Design review: an antibody Fv against a bacterial DUF4332 domain-containing protein

The target was a bacterial DUF4332 domain-containing protein, possibly just one domain of it, with this sequence: MIAASEIWGKRIGQDDLKIVEGIGPKICELLNNTGINTWSELADTTVERLQEILESAGDSYAIHNPSTWPRQAAMANDAKWSDLKAWQDELDGGKE

The starting Fv, with its heavy chain (HC) and light chain (LC) each numbered sequentially: VH: EVQLQQSGPELVKPGASVKISCKASGYTSPRDTIHWVKQSHGKSLEWVGYTAIRYGGTGYNQKFKSKATLTLDNSSRTAYMELRSLTSEDSAVYYCVRRVLLKKSKRPFYWGQGTTLTVSS VL: DIKMTQSPSSMYASLGERVTITCKASQGIDDFVSWFQQKPGKSPKTLIYRANNLKDGVPSRFSGSGSGQDYSLTISSLEYEDMGIYYCLQSYLHPATFGAGTKLELK

Co-folded model of the target and the binder:
């Protein structure tokens, strides 16, 4: 917890899904409404289920790619904050 | 039509590593995933993990996390599974399996032909 | 891990017979079930996805049903080419898990 705030430069709430890169306030609310409320629950959610949740919510949600979300949530759940940030940076560096 | 072509059978010694390939042909979507499945002779199927076609997402069955490394070469549309520190218990047929978006919300699995791995001294 | 208990482990059936194979999940899986057929020496072939959606090209004698924890694959009238091993798969929770299989043999 202290390590997370040092890496992110702000206090990180327990089980705040928005720590996952790609999850903003609207998607966080969507996931919470479907019963995915914790980092552990997101880590255990299949990409298939996440894709279906996004598609069912409408076209503006369906464009998102959740393939990295379960592993990011697992890192957060295990308090592997440095590893999580490093992977997020790697993912950003490969995007265009 | 969606096709998955896996690399040929492998005969390797204990302790070695092997890299099995799975090339996708036809249309691919950034949301498609390539999954890997192990079938031991006479046993049920075991899910190993997945890699995403474009964005580098990966996930592993914890049972295989120390055994397998899953990668994807986007330019050749080829997924790879590297198995390391091989023992006779790794002898199996390994399948790649693609989840393909055919229509909105239709996502059937398509199976590769399988790659037989034999680990023998 | 979610356990998929598949029944029966093997069965004999006659041509034209109605055949039902079941899978019970250790918890609710919200229809995230697929069914596969595997013939000797071949890779598995998808029959049903998302519990009850018939994959294009699969004969209409195959159907899927169920909800919650309990799912079934039915062959309405068995044909000779339907012999093989059938597997279910849950894809609701990580890791995805398969049933142990049902071997279907001609009586």
């Amino acid at each position: 917890m202290i390590a997370a705030s040092e890496i992110w430069g702000k206090r990180i709430g327990q089980d705040d899904l928005k720590i996952v890169e790609g999850i903003g306030p609207k998607i966080c609310e969507l996931l919470n409404n479907t019963g995915i409320n914790t980092w552990s629950e997101l880590a255990d959610t299949t990409v298939e289920r996440l894709q279906e949740i996004l598609e069912s919510a409408g076209d503006s949600y369906a464009i998102h790619n959740p393939s990295t979300w379960p592993r990011q949530a697992a890192m957060a759940n295990d308090a592997k904050w440095s590893d999580l940030k490093a992977w997020q940076d790697e993912l950003d560096g490969g995007k265009e | 039509e969606v096709q998955l072509q896996q690399s040929g059978p492998e005969l390797v010694k204990p302790g070695a590593s092997v890299k099995i390939s799975c090339k996708a042909s036809g249309y691919t979507s950034p949301r498609d995933t390539i999954h890997w499945v192990k079938q031991s002779h006479g046993k049920s199927l075991e899910w190993v993990g997945y890699t995403a076609i474009r964005y580098g997402g990966t996930g592993y069955n914890q049972k295989f996390k120390s055994k397998a490394t899953l990668t994807l070469d986007n330019s050749s549309r080829t997924a790879y599974m590297e198995l390391r520190s091989l023992t006779s218990e790794d002898s199996a047929v390994y399948y790649c399996v693609r989840r393909v978006l055919l229509k909105k919300s239709k996502r059937p699995f398509y199976w590769g032909q399988g790659t037989t791995l034999t680990v023998s001294s | 891990d979610i356990k998929m208990t598949q029944s029966p482990s093997s069965m004999y059936a006659s041509l034209g017979e109605r055949v039902t194979i079941t899978c019970k999940a250790s918890q609710g899986i919200d229809d995230f079930v697929s069914w596969f057929q595997q013939k000797p020496g071949k890779s598995p072939k998808t029959l049903i996805y998302r519990a009850n959606n018939l994959k294009d090209g699969v004969p209409s004698r195959f159907s899927g049903s169920g909800s919650g924890q309990d799912y079934s694959l039915t062959i309405s009238s068995l044909e000779y080419e339907d012999m093989g091993i059938y597997y279910c798969l849950q894809s609701y929770l990580h890791p995805a898990t398969f049933g142990a299989g049902t071997k279907l043999e001609l009586k």

All structures here were modeled, so every effect on binding is a prediction rather than a measurement.

Candidate 1. With HC Tyr55Gln and LC Tyr92Ile together, predicted affinity was neither gained nor lost relative to the starting design. In CDR-H2, the glutamine rested against target Asn65 as the tyrosine had. In CDR-L3, the isoleucine could not make the tyrosine's hydrogen bond to target Arg49, but it stayed against that residue and its backbone bonded to target Thr46. Neither aromatic ring seemed essential, and neither change was kept.

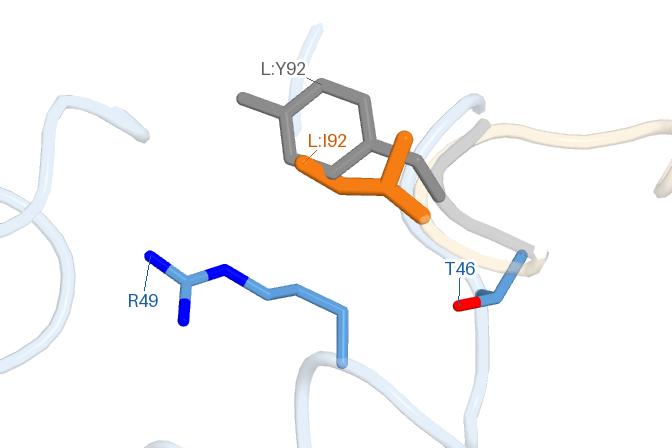
LC Tyr92Ile beside target Thr46 and Arg49, with the old side chain in gray, the new one in orange and target residues in blue. Here and below, any dashes link polar atoms that lie close in one sampled model; only those that persist from model to model count as bonds in the text.

Candidate 2. The HC Pro30Lys and HC Tyr55Thr changes were predicted to hurt binding. Both original residues had met target Asn65, the CDR-H1 proline through a backbone hydrogen bond and the tyrosine through packing. The variant could not be placed reliably on the target, so its contacts were unknown. Losing proline's rigidity or tyrosine's reach could have been responsible, and both changes were dropped.

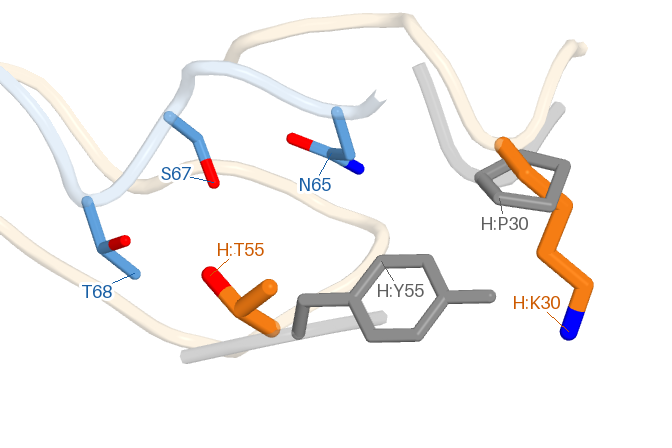
HC Tyr55Thr and HC Pro30Lys near target Asn65, Ser67 and Thr68, with the variant laid onto the earlier design's pose.

Candidate 3. For HC Arg99Asn, the takeaway was that predicted binding improved greatly. The CDR-H3 arginine had lain against target Glu48 and formed a salt bridge with it, whereas the asparagine only grazed target Glu48 and Gln51. Elsewhere, HC Lys104 gained a hydrogen bond to the backbone of target Glu55. These contacts hardly explained so large a gain. One possibility was that fitting a bulky, charged residue into this spot cost more than its salt bridge returned. This became the best design so far.

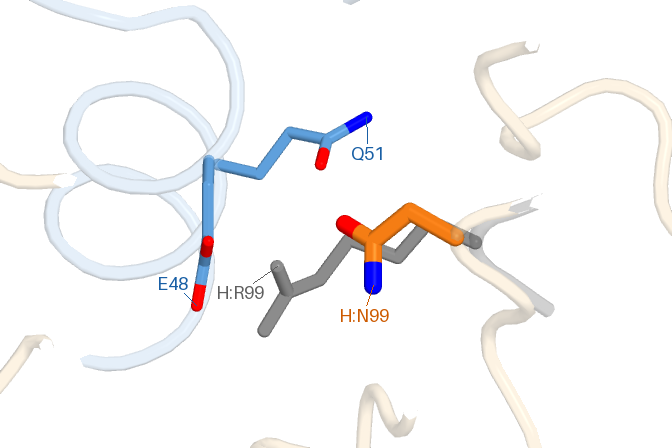
HC Arg99Asn beside target Glu48 and Gln51.

Candidate 4. The modeled interaction between the target and the LC Leu93Met variant was essentially unaffected. Both side chains lay against target Asp44, suggesting that this CDR-L3 position accepted either of two similarly sized nonpolar residues. The leucine stayed.

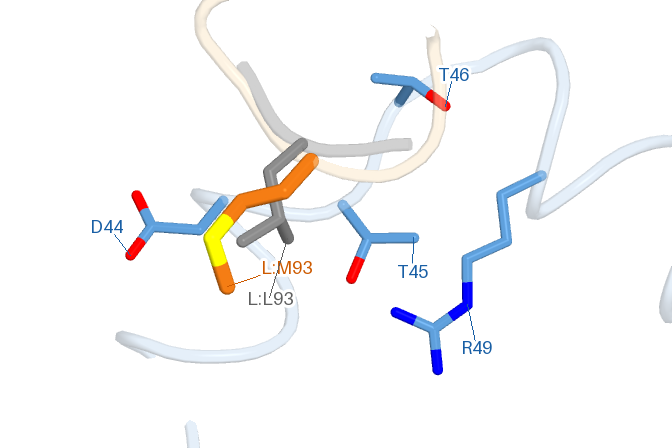
LC Leu93Met near target Asp44, Thr45, Thr46 and Arg49.

Candidate 5. Next came HC Tyr50Ile, and predicted affinity worsened sharply. The CDR-H2 tyrosine had covered target Val47 and hydrogen-bonded to the backbone of target Ser67. Isoleucine has neither the ring nor the hydroxyl for that combination. The Fv adopted a different pose, in which the new residue merely brushed target Glu55 and Ser56. The tyrosine, which had probably helped set the original orientation, was retained.

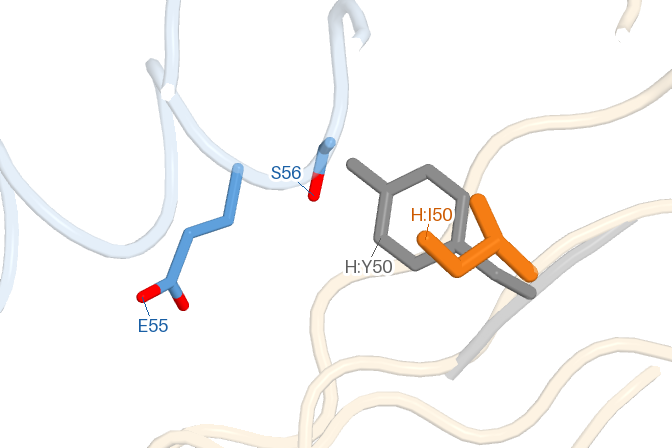
HC Tyr50Ile near target Glu55 and Ser56, with the old binder laid onto the new pose.

Candidate 6. There was reason to expect that HC Tyr55Trp with LC Phe32Asn made binding much weaker. HC Tyr55 had been touching target Asn65 and Lys95, while LC Phe32 in CDR-L1 had spread across target Glu48, Arg49 and Glu52. No dependable pose emerged for the variant. Asparagine may have been too small and polar to cover the carbon stretches of those charged side chains, or tryptophan may have been too bulky. The two effects could not be separated, and both changes were discarded.

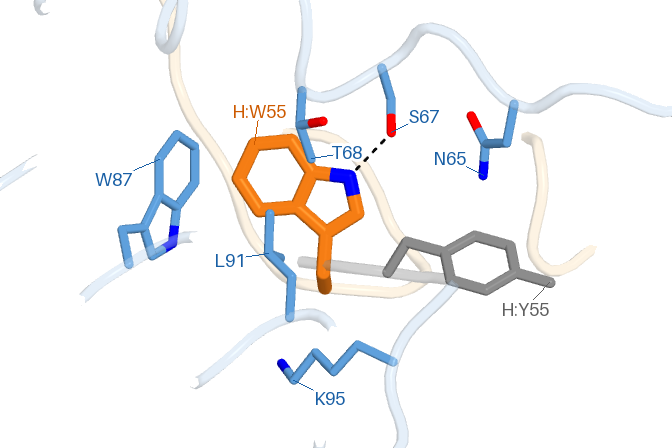
HC Tyr55Trp near target Asn65, Ser67, Thr68, Trp87, Leu91 and Lys95.

Candidate 7. As a result of LC His94Tyr, predicted affinity was gained. The CDR-L3 histidine had engaged only target Asp44, through packing and a hydrogen bond between backbones. The tyrosine preserved both, extended over target Thr45, Thr46 and Pro70, and hydrogen-bonded to the backbone of target Val47. A longer aromatic residue with a polar tip apparently suited this patch, outweighing the loss of a hydrogen bond from HC Ser105 to target Glu52. The change joined HC Arg99Asn in the best design so far.

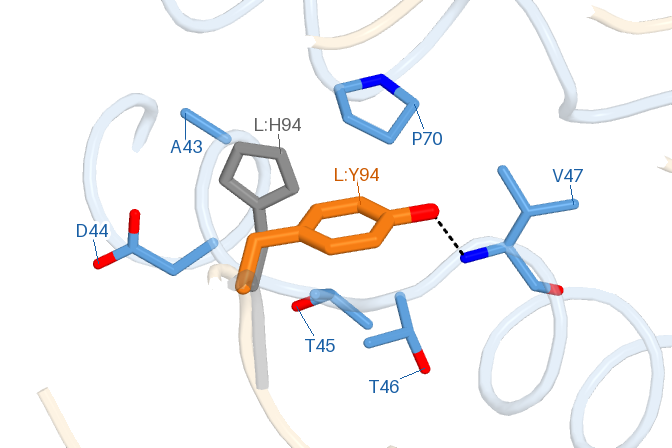
LC His94Tyr among target Ala43, Asp44, Thr45, Thr46, Val47 and Pro70.

Candidate 8. The HC Ala52Ser and LC Tyr94Arg changes were predicted to hurt binding severely. The CDR-H2 alanine had only skimmed target Ser67, and the serine found no consistent partner. The arginine gave up the tyrosine's whole patch and turned up on another stretch of the target, forming a salt bridge with Glu55, hydrogen-bonding to the backbones of Glu55 and Ala57, and lying along Ser56, Ala57 and Gly58. Losing the aromatic anchor was a plausible cause, although the serine's share was unknown. Neither change was carried forward.

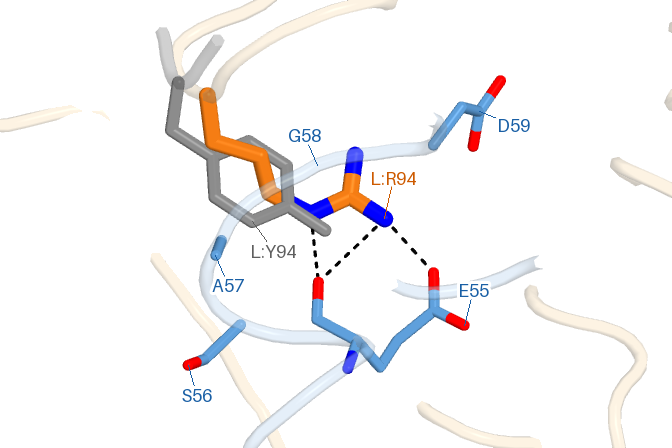
LC Tyr94Arg near target Glu55, Ser56, Ala57, Gly58 and Asp59, with the old binder laid onto the new pose.

Candidate 9. The takeaway for HC Arg31Thr was that predicted binding held steady. The CDR-H1 arginine had hydrogen-bonded to the backbones of target Ala62, Ile63 and His64 and leaned on Ile63. The threonine kept only the bond from its own backbone to target Gln51, while HC Ser105 regained its bond to target Glu52. That may have compensated, or the arginine's bonds may have been worth little more than bonds to water. The arginine remained.

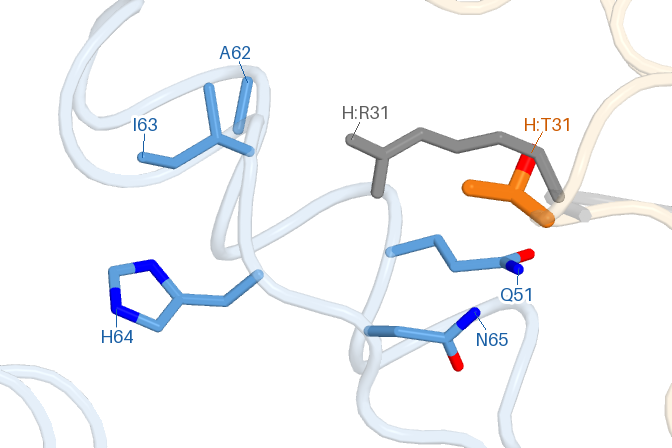
HC Arg31Thr near target Gln51, Ala62, Ile63, His64 and Asn65.

Candidate 10. The modeled interaction of the LC Arg50Tyr variant with the target was about the same as that of the best design so far. In CDR-L2, a salt bridge to target Glu52 gave way to a ring lying against the same residue. HC Thr33 met target Val47, HC Arg31 exchanged its packing against target Ile63 for packing against Gln51, and HC Tyr50 lost its bond to target Ser67. The positive charge seemed dispensable, but the change offered no advantage and was not kept.

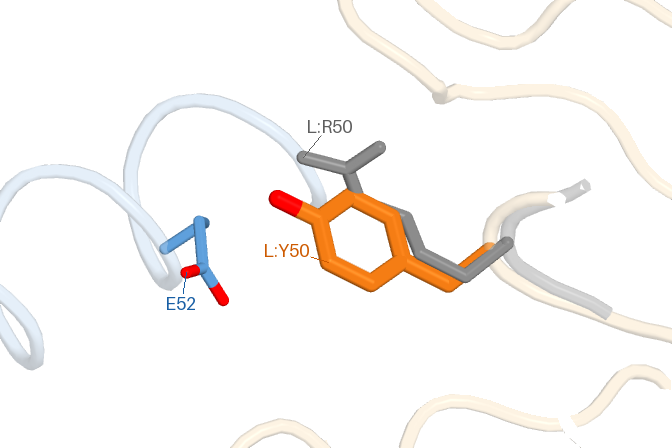
LC Arg50Tyr beside target Glu52.

Candidate 11. With HC Tyr55Lys, predicted affinity worsened greatly. The tyrosine had sat against target Asn65, but the lysine lay against target Glu48 and Glu52 in a different pose. Since glutamine had been tolerated here in a paired change, the positive charge was a likelier culprit than the missing ring, perhaps because it favored the acidic surface. The change was rejected.

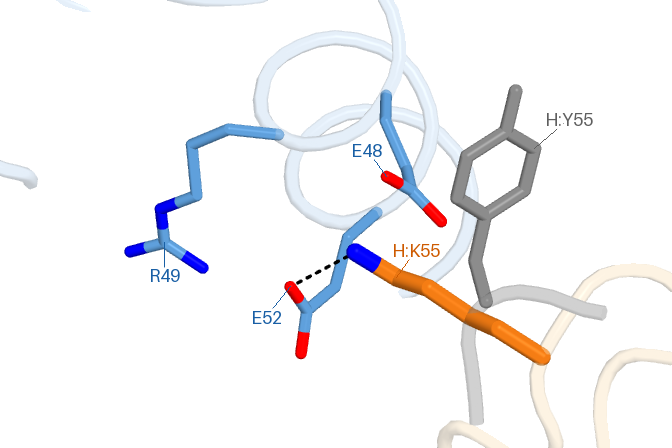
HC Tyr55Lys near target Glu48, Arg49 and Glu52, with the old binder laid onto the new pose.

Candidate 12. HC Tyr55Leu could be expected to make binding neither stronger nor weaker. The leucine maintained the contact with target Asn65, HC Arg31 joined it there, and HC Ser105 bonded to target Glu52. An uncharged side chain that could still lie against Asn65 appeared sufficient, even without a ring or hydroxyl. The tyrosine was left in place.

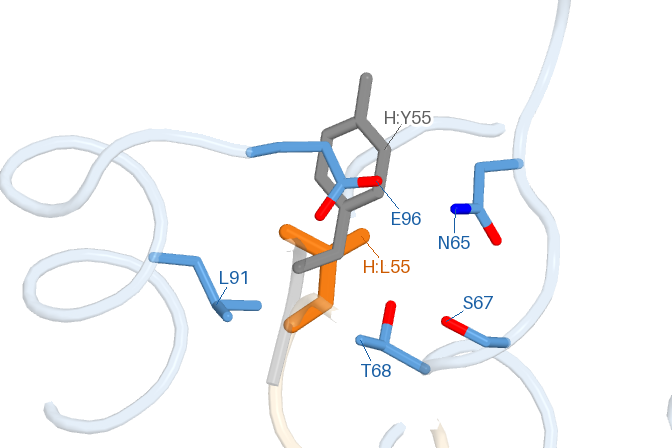
HC Tyr55Leu near target Asn65, Ser67, Thr68, Leu91 and Glu96.

Candidate 13. As a result of HC Phe109Glu, much predicted affinity was lost. The phenylalanine, at the end of CDR-H3, had made only glancing contact with target Glu48. The glutamate had no stable contact with the target, and the pose shifted. So little direct contact could not account for the loss. The ring may have supported the loop from within the Fv, or the new negative charge may have been repelled by target Glu48. The phenylalanine stayed.

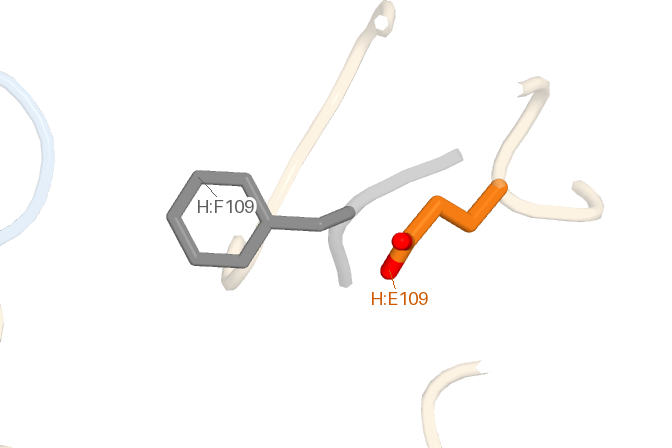
HC Phe109Glu, with the old binder laid onto the new pose and no target residue close enough to be drawn.

Candidate 14. The HC Tyr55Asn change was predicted to hurt binding. The asparagine left target Asn65 and hydrogen-bonded to target Glu48 instead, while HC Arg31 lost its packing against target Ile63. Being shorter than glutamine and more polar than leucine, asparagine may have offered too little carbon surface to hold the original contact. It was not adopted.

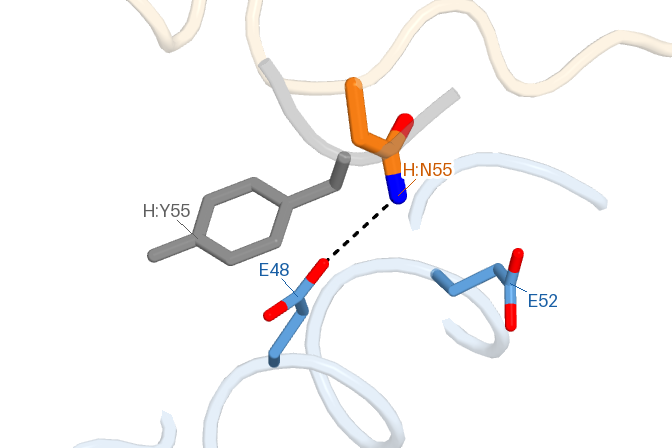
HC Tyr55Asn near target Glu48 and Glu52.

Candidate 15. For HC Ala52Pro with LC Ser91Thr, the takeaway was that predicted binding improved. The proline settled against target Ser67, which the alanine had only skimmed. In CDR-L3, the threonine preserved the serine's backbone hydrogen bond to target Thr46 and its side-chain bond to target Glu48. HC Arg31 moved its packing from target Ile63 to Asn65, HC Thr33 met target Val47, and HC Tyr55 reached target Thr68, while HC Tyr50 lost its contacts with target Val47 and Ser67. Both new residues restrict backbone motion and may have steadied their loops, but neither was tested alone. Both were kept.

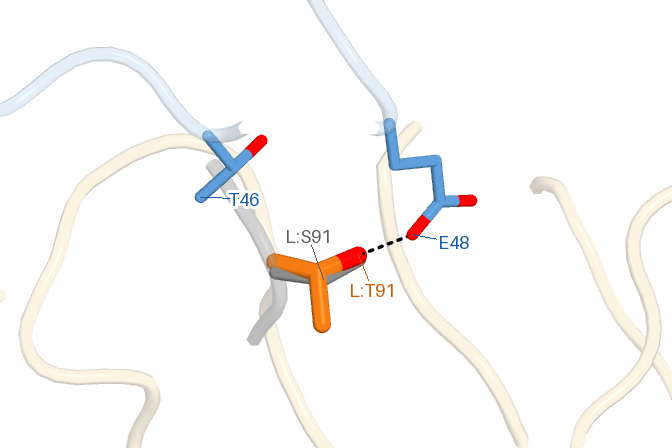
LC Ser91Thr beside target Thr46 and Glu48.

Candidate 15 was the best design overall, carrying HC Ala52Pro, HC Arg99Asn, LC Ser91Thr and LC His94Tyr. It was predicted to bind far better than the start, and its interface was modeled with confidence.

The final sequence: VH: EVQLQQSGPELVKPGASVKISCKASGYTSPRDTIHWVKQSHGKSLEWVGYTPIRYGGTGYNQKFKSKATLTLDNSSRTAYMELRSLTSEDSAVYYCVRNVLLKKSKRPFYWGQGTTLTVSS VL: DIKMTQSPSSMYASLGERVTITCKASQGIDDFVSWFQQKPGKSPKTLIYRANNLKDGVPSRFSGSGSGQDYSLTISSLEYEDMGIYYCLQTYLYPATFGAGTKLELK

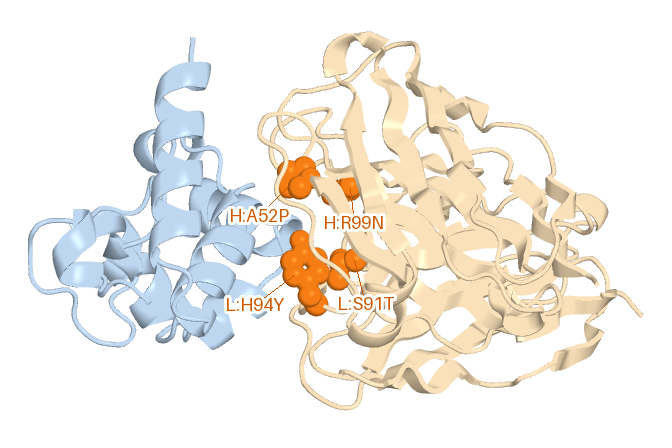
The whole final complex, with the target in pale blue, the binder in pale orange and the side chains that differ from the start as orange spheres.

The predictions favored a binder anchored by CDR-L3 on the target stretch from Asp44 to Arg49. That meant tyrosine at LC 94, also reaching target Pro70, and a small hydroxyl residue at LC 91 for target Thr46 and Glu48. Nonpolar bulk served at LC 92 and 93. LC Phe32 covered target Glu48, Arg49 and Glu52, while HC Lys104, Ser105 and Arg107 lined the same helix from target Gln51 to Glu55. Around target Asn65 to Thr68, the models favored an uncharged residue with enough packing surface at HC 55, such as tyrosine or leucine, and proline at HC 52, at least alongside LC Thr91.

The acidic helix did not simply reward positive charge. Asparagine was strongly preferred to arginine at HC 99, and the arginines at HC 31 and LC 50 were each replaceable. The predictions argued against lysine or asparagine at HC 55, isoleucine in place of HC Tyr50 and glutamate in place of HC Phe109. HC Pro30Lys, HC Ala52Ser, HC Tyr55Thr, HC Tyr55Trp, LC Phe32Asn and LC Tyr94Arg fared poorly in pairs, so each warranted caution without being individually to blame.